A minibinder and its variants against YtkD

The starting design was a three-helix minibinder of 89 residues, set against YtkD, a putative 8-oxo-dGTP diphosphatase from Bacillota. Nothing was measured at the bench; all structures and outcomes were computed.

Target sequence: MIKVNFYKWNEVNDKDLLFAVIVSRYKDKWILSKHKERNTWEIPGGHRELGEEIKNTAIRELQEETGANIFDIKPICVYSVTKDDTDNTKHPTETFGGLFFAEVSEVRKLPNLEIEKIDFFDYLPKELTYPEIQPKLLKKVISFIEK

Starting binder sequence: DKDLKEYLDYVFGGSYKALAPRGYKTVEQAEKAKKSLEELYKIYKKIYENILKNSNDPKLVKEHWKEVEKIFKKYLKEIDEIIEELKKQ

The predicted pose of the binder on its target:
């Protein structure tokens, strides 16, 4: 079973965050991206590059995967993803990411990279690349911004 | 186990394609990119070893890692070829 765990910002050192995920909104709709090699939708995000602070990873991935040009981006929390085995007494390996929210005001044409297209959703579609992970991340961001 | 495949794809899958070699203008840029890819490989290998150690399906974990390694090896070779081309300029 896949588990998603949440931590306060700064409970994990920046250097230990492998990826950033940016739950982003444009005109009250969620922005999702579709990779050229997939038939599924994703929340924008990706892995840090060497020497990159995780907030800069988030900014870079948001711009590359959505074409966001004018936006306000803020950290929400740290999250981890683990895989539990039902009969295993060992501690599962924990991988950490930074979870961000972006309010996007202007979107321009996508860079010609790995993303085929973006679209805007009132609700997450059925065809998600990471169906056991991404809905939980969206729910967490909603709970923070609606407080 | 489809959850294990999703988990491995999440941890390893998207990032290595984003690190594919791109248009470098100088030897210095290409060598920095090569070093970054080598450091990422070390990080991923450590994560892989921990996942393998704790997995109920080590065959699937090993098979996934072999594909990840192939991609890293391919990219390192491509960067070396770019470096050699830039040195001729």
């Amino acid at each position: 079973m896949i588990k998603v765990n949440f931590y306060k910002w700064n409970e994990v050192n920046d250097k230990d965050l492998l990826f950033a995920v940016i739950v982003s909104r444009y005109k009250d709709k969620w922005i999702l991206s579709k990779h050229k090699e997939r038939n599924t939708w994703e929340i924008p995000g990706g892995h840090r590059e060497l020497g990159e602070e995780i907030k800069n990873t988030a900014i870079r991935e948001l711009q590359e995967e959505t074409g966001a040009n004018i936006f306000d981006i803020k950290p929400i929390c740290v999250y981890s993803v683990t895989k539990d085995d039902t009969d295993n007494t060992k501690h599962p390996t924990e991988t950490f990411g930074g979870l961000f929210f972006a309010e996007v005001s202007e979107v321009r044409k996508l860079p010609n990279l790995e993303i085929e297209k973006i679209d805007f959703f009132d609700y997450l579609p059925k065809e998600l690349t990471y169906p056991e992970i991404q809905p939980k991340l969206l729910k967490k961001v909603i709970s923070f911004i609606e407080k | 186990d489809k959850d294990l495949k999703e988990y491995l794809d999440y941890v390893f899958g998207g990032s290595y394609k984003a690190l594919a070699p791109r248009g470098y203008k100088t030897v210095e840029q290409a060598e920095k990119a090569k070093k970054s890819l080598e450091e990422l490989y070390k990080i991923y290998k450590k994560i892989y070893e921990n996942i393998l150690k704790n997995s109920n399906d080590p065959k699937l974990v090993k098979e996934h890692w072999k594909e990840v390694e192939k991609i890293f090896k391919k990219y390192l070779k491509e960067i070396d070829e770019i470096i050699e081309e830039l040195k001729k300029q």

The binder's first helix laid Tyr7 and Tyr10 on a largely hydrophobic target patch that included Ile2, Phe19, Tyr79 and Val81. Its second helix met target His47, and its third ran past target Leu50, Thr95 and Thr93, ending in a loop beside target Asp85. Every swap below was made in the binder.

1. Against the starting design, the mutant with p.Tyr16Asp and p.Ser55Thr won on predicted affinity. Position 16, in the second helix, had no lasting target contact before or after. In the loop, Ser55 had only grazed target Asp85, whereas Thr55 hydrogen-bonded to it. The binder also shifted, gaining hydrogen bonds to target Tyr130 and His47 while losing some contact with target Thr93, so neither swap could be credited alone. Both were carried forward.

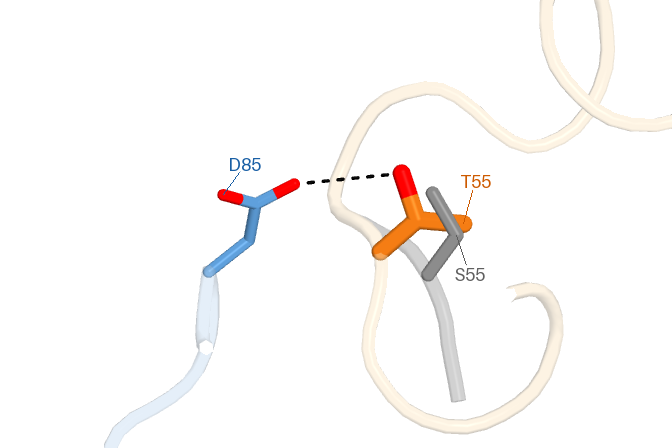
The p.Ser55Thr swap beside target Asp85, with the old side chain gray, the new one orange and the target blue. Throughout, dashed lines are the polar contacts of just the one model drawn; the text follows the consensus of the predictions, so the two can differ.

2. Following p.Tyr7Phe and p.Tyr44His, modelled binding was essentially unchanged from the best design so far. Phe7 kept the packing on target Ile2 and Val81 to Lys83 but lost a hydrogen bond to the Val81 backbone, suggesting that the hydroxyl was dispensable. In the third helix, His44 rested on target Leu18 as tyrosine had. Neither swap was kept.

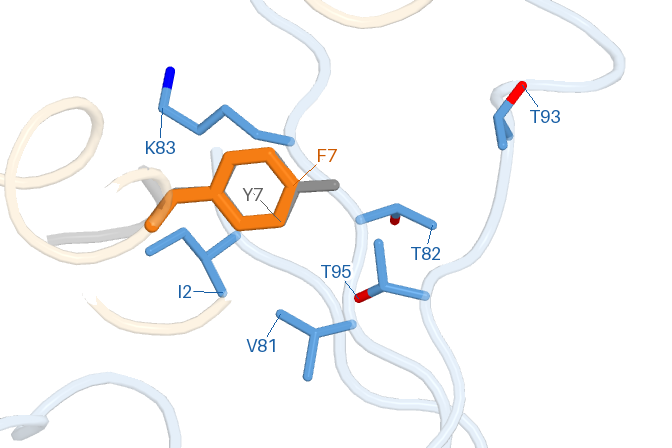
The p.Tyr7Phe swap among target Ile2, Val81, Thr82 and Lys83.

3. The binder bearing p.Ser15Leu was predicted to outperform the best design so far by a wide margin. Ser15, in the second helix, no longer had a stable partner by this stage, whereas leucine packed against target His47. Covering the imidazole ring with a nonpolar side chain probably supplied the gain. The swap was retained.

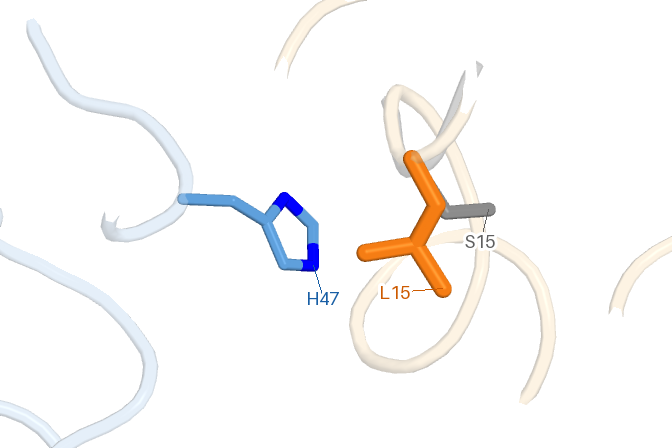
The p.Ser15Leu swap beside target His47.

4. Relative to the best design so far, p.Asn50Gln did almost nothing to computed binding. In the third helix, Asn50 had hydrogen-bonded to target Thr93 through its side chain. Gln50 did so through its backbone and kept the packing, while binder Asn54 gained a bond to the same threonine. The exchange appeared even, and Asn50 stayed.

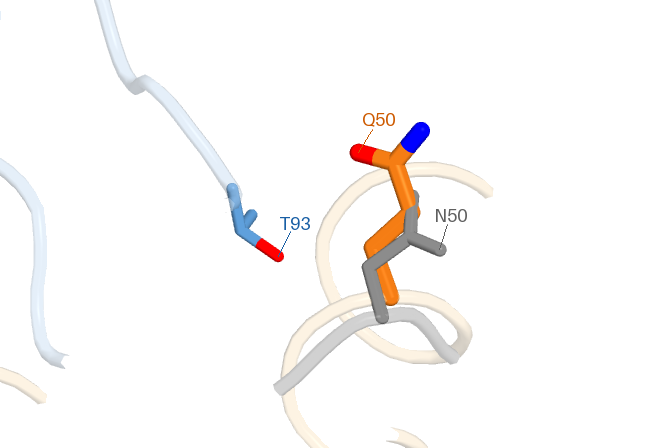
The p.Asn50Gln swap beside target Thr93.

5. The p.Asn56Leu mutant and the best design so far were predicted to be equivalent. Where Asn56 had brushed target Asp85, leucine packed on it and formed a backbone hydrogen bond. Binder Lys17, however, lost a salt bridge to target Glu61 and packing on target Glu114, perhaps offsetting the closer loop contact. The swap was set aside.

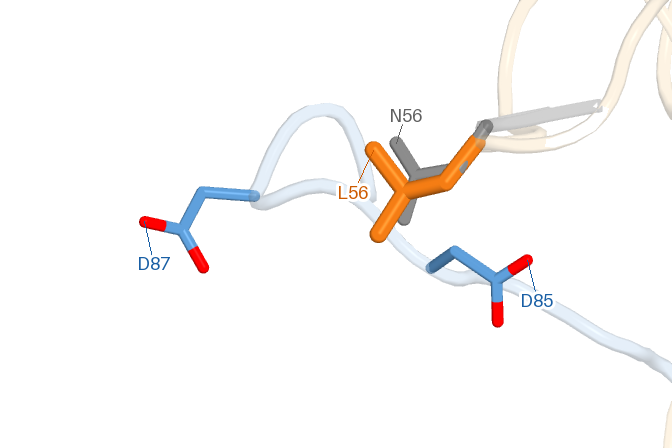
The p.Asn56Leu swap with target Asp85 and Asp87.

6. The mutant with p.Arg22Lys and p.Ile51Leu beat the best design so far on predicted affinity. In the loop after the second helix, Lys22 preserved the salt bridge to target Glu49 without arginine's close approach to the like charge of target Arg60. In the third helix, Leu51 reached target Lys83, where isoleucine had made no regular contact. Reduced repulsion, added packing or both may have helped, as may new hydrogen bonds from the first helix to target Thr95 and His47. Both swaps were carried forward.

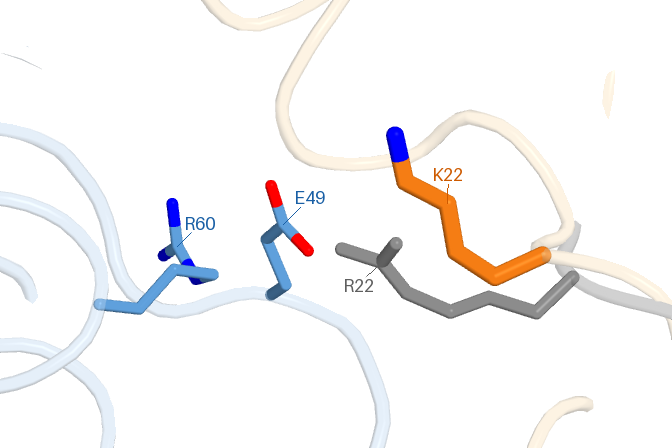
The p.Arg22Lys swap with target Glu49 and Arg60.

7. After p.Lys22Asn and p.Ile47His, modelled binding stayed level with the best design so far. Asn22 gave up the salt bridge to target Glu49, while the binder's new histidine, in the third helix, lay on target Thr95 as isoleucine had. Either the bridge mattered little, or other changes, such as new contacts with target His91 and Pro92, compensated. Neither swap was adopted.

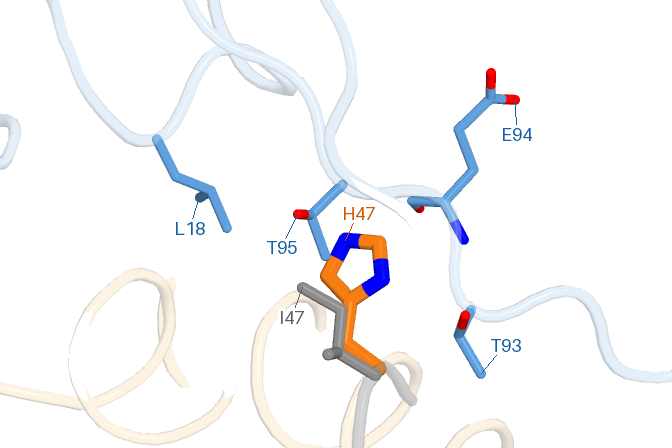
The p.Ile47His swap with target Leu18, Thr93, Glu94 and Thr95.

8. The binder bearing p.Ala18Ser was predicted to perform like the best design so far. Ala18, in the second helix, had skimmed the target stretch from His47 to Leu50, and serine settled against that histidine. So small a contact apparently added little, and alanine remained.

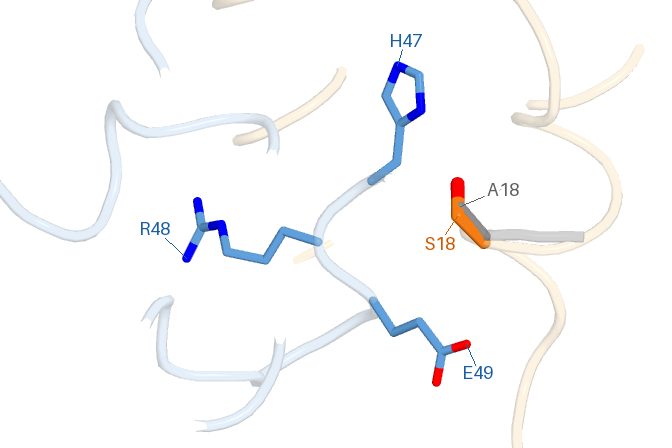
The p.Ala18Ser swap beside target His47, Arg48 and Glu49.

9. Compared with the best design so far, p.Leu40Gln made little difference to computed binding. From the third helix, Leu40 had lightly touched target Leu18, Arg48 and Leu50, and glutamine was similarly loose against target Arg48, Glu49 and Leu50. That marginal contact may explain why a polar group was tolerated. Leucine stayed.

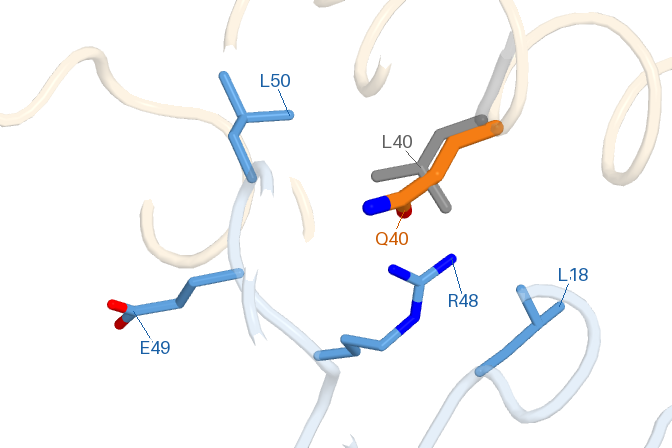
The p.Leu40Gln swap with target Leu18, Arg48, Glu49 and Leu50.

10. The pairing of p.Ala18Ser with p.Lys22Arg was equivalent in prediction to the best design so far. Ser18 again leaned on target His47, and Arg22 kept the bridge to target Glu49, this time without crowding target Arg60. This hinted that lysine had no intrinsic advantage, although the accompanying swap clouded the comparison. Neither was kept.

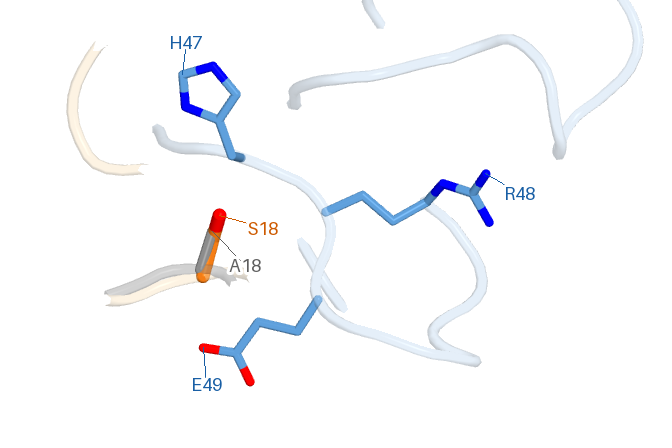
The p.Ala18Ser swap, drawn with target His47, Arg48 and Glu49.

11. Against the best design so far, the mutant with p.Asp1Gly and p.Asn56Phe tied on predicted affinity. Glycine at the binder's N terminus removed both a salt bridge to target Lys83 and a like charge near target Asp85, effects that may have cancelled. Phe56 maintained the loop's contacts with Asp85 and extended to target Thr86, without evident benefit. Both swaps were dropped.

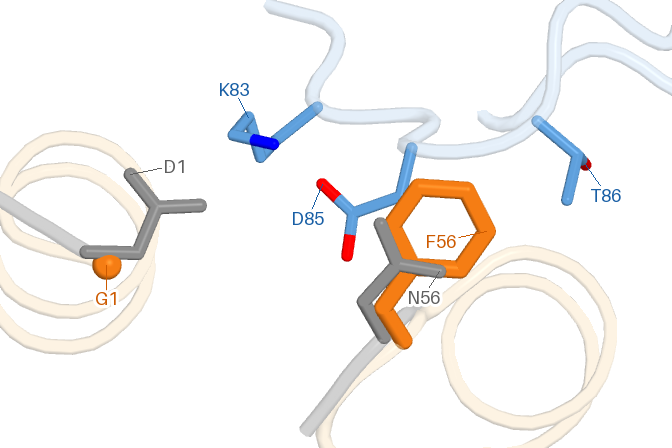
The p.Asn56Phe and p.Asp1Gly swaps with target Lys83, Asp85 and Thr86.

12. Following p.Leu4Gly and p.Ala33Glu, modelled binding was weaker than in the best design so far. Gly4 lost most of leucine's packing on target Lys83 and may also have loosened the first helix. In the third helix, Glu33 still touched target Leu50 but set a charge beside that nonpolar side chain, and binder Ser36 lost its packing there. Either swap could have been responsible, and neither was retained.

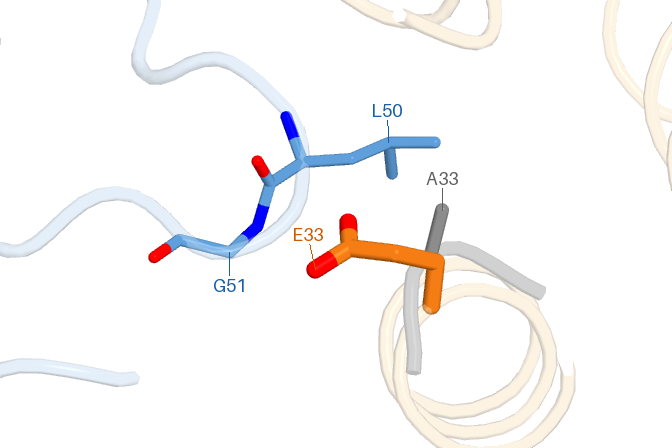
The p.Ala33Glu swap beside target Leu50 and Gly51.

13. The binder bearing p.Leu40Phe was predicted to match the best design so far. The larger ring replaced glancing contacts with packing on target Leu18, Arg48, Glu49 and Leu50. Meanwhile the first helix lost packing on target Met1 and a backbone hydrogen bond to target His47, possibly cancelling the local gain. The swap was not kept.

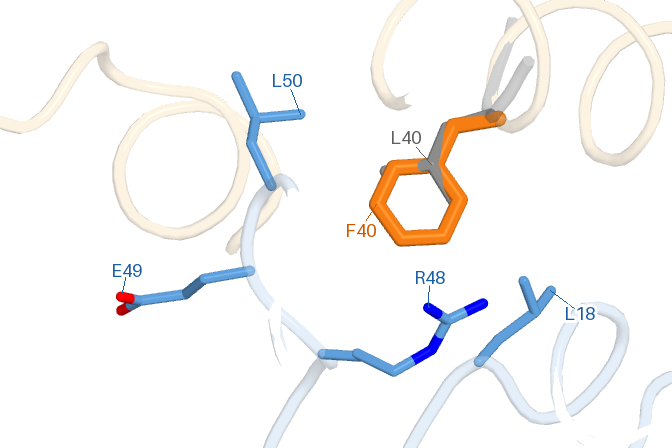
The p.Leu40Phe swap with target Leu18, Arg48, Glu49 and Leu50.

14. Relative to the best design so far, p.Asn50Lys left computed binding much the same. Asn50 had packed on target Pro92 and Thr93, whereas lysine held only Thr93, with a hydrogen bond from its own backbone. Binder Asn54 gained bonds to target Asp84 and Thr93, but binder Leu51 left target Lys83. Contacts seemed merely redistributed, and asparagine stayed.

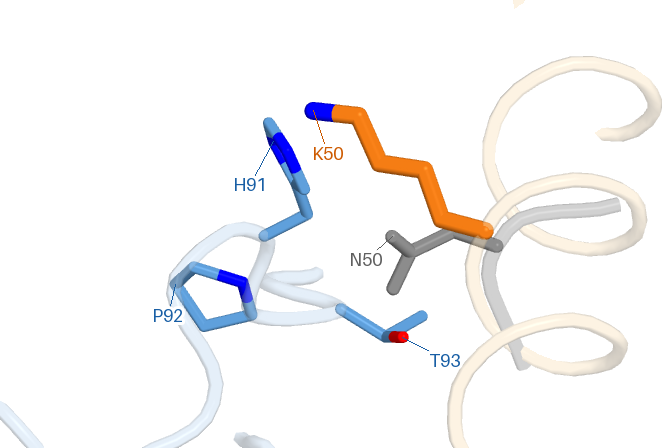
The p.Asn50Lys swap beside target His91, Pro92 and Thr93.

15. The mutant with p.Ala18Ser and p.Asn54Glu was on a par with the best design so far in predicted binding. Ser18 met target His47 as before. At the end of the third helix, Glu54 traded asparagine's contacts with target Thr89 for packing on target Pro92 and hydrogen bonds to target Thr93, while binder Leu51 lost its packing. The target loop apparently accepted either polar arrangement. Neither swap was adopted.

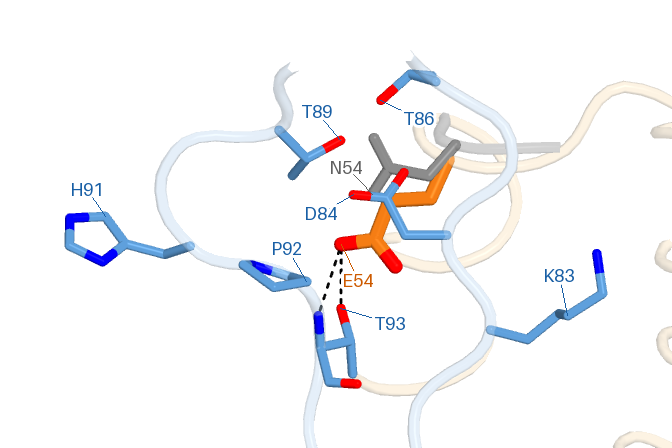
The p.Asn54Glu swap with target residues including Asp84, Thr89, Pro92 and Thr93.

16. After p.Asn56His, modelled binding remained close to that of the best design so far. Histidine kept the packing and backbone bond to target Asp85 and added a side-chain hydrogen bond to it. Competition from water may have made that bond worth little. Asn56 was retained.

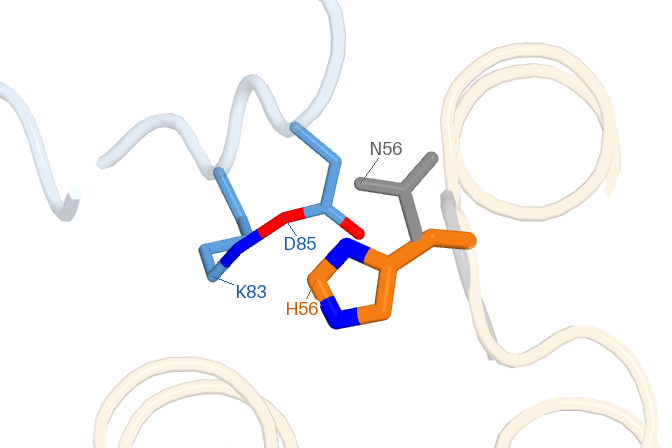
The p.Asn56His swap with target Lys83 and Asp85.

The best design overall was mutant 6, which carried p.Ser15Leu, p.Tyr16Asp, p.Arg22Lys, p.Ile51Leu and p.Ser55Thr. It was predicted to bind far better than the starting design, and its interface was modelled with confidence.

Final binder sequence: DKDLKEYLDYVFGGLDKALAPKGYKTVEQAEKAKKSLEELYKIYKKIYENLLKNTNDPKLVKEHWKEVEKIFKKYLKEIDEIIEELKKQ

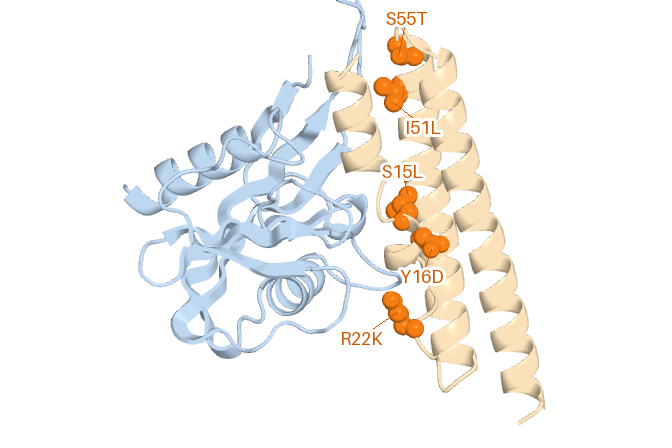
The whole final complex, with the target pale blue, the binder pale orange and the side chains that differ from the start as orange spheres.

Against YtkD, the predictions most clearly favored leucine at binder position 15, packed on target His47. The best model also placed aromatic rings at binder positions 7 and 10 on the patch around target Val81, although position 10 was never varied. Thr55 bonded to target Asp85, Leu51 on target Lys83 and Lys22 facing target Glu49 all belonged to favored pairs of swaps, but none was tested alone, and the Glu49 bridge was lost in one mutant without net cost.

Binder positions 18, 40, 44, 47, 50, 54 and 56 tolerated the alternatives tried, and extra packing or hydrogen bonds there brought no clear predicted gain. What the predictions disfavored was glycine at position 4 combined with glutamate at position 33, which argued for keeping leucine against target Lys83 and a small, uncharged side chain against target Leu50.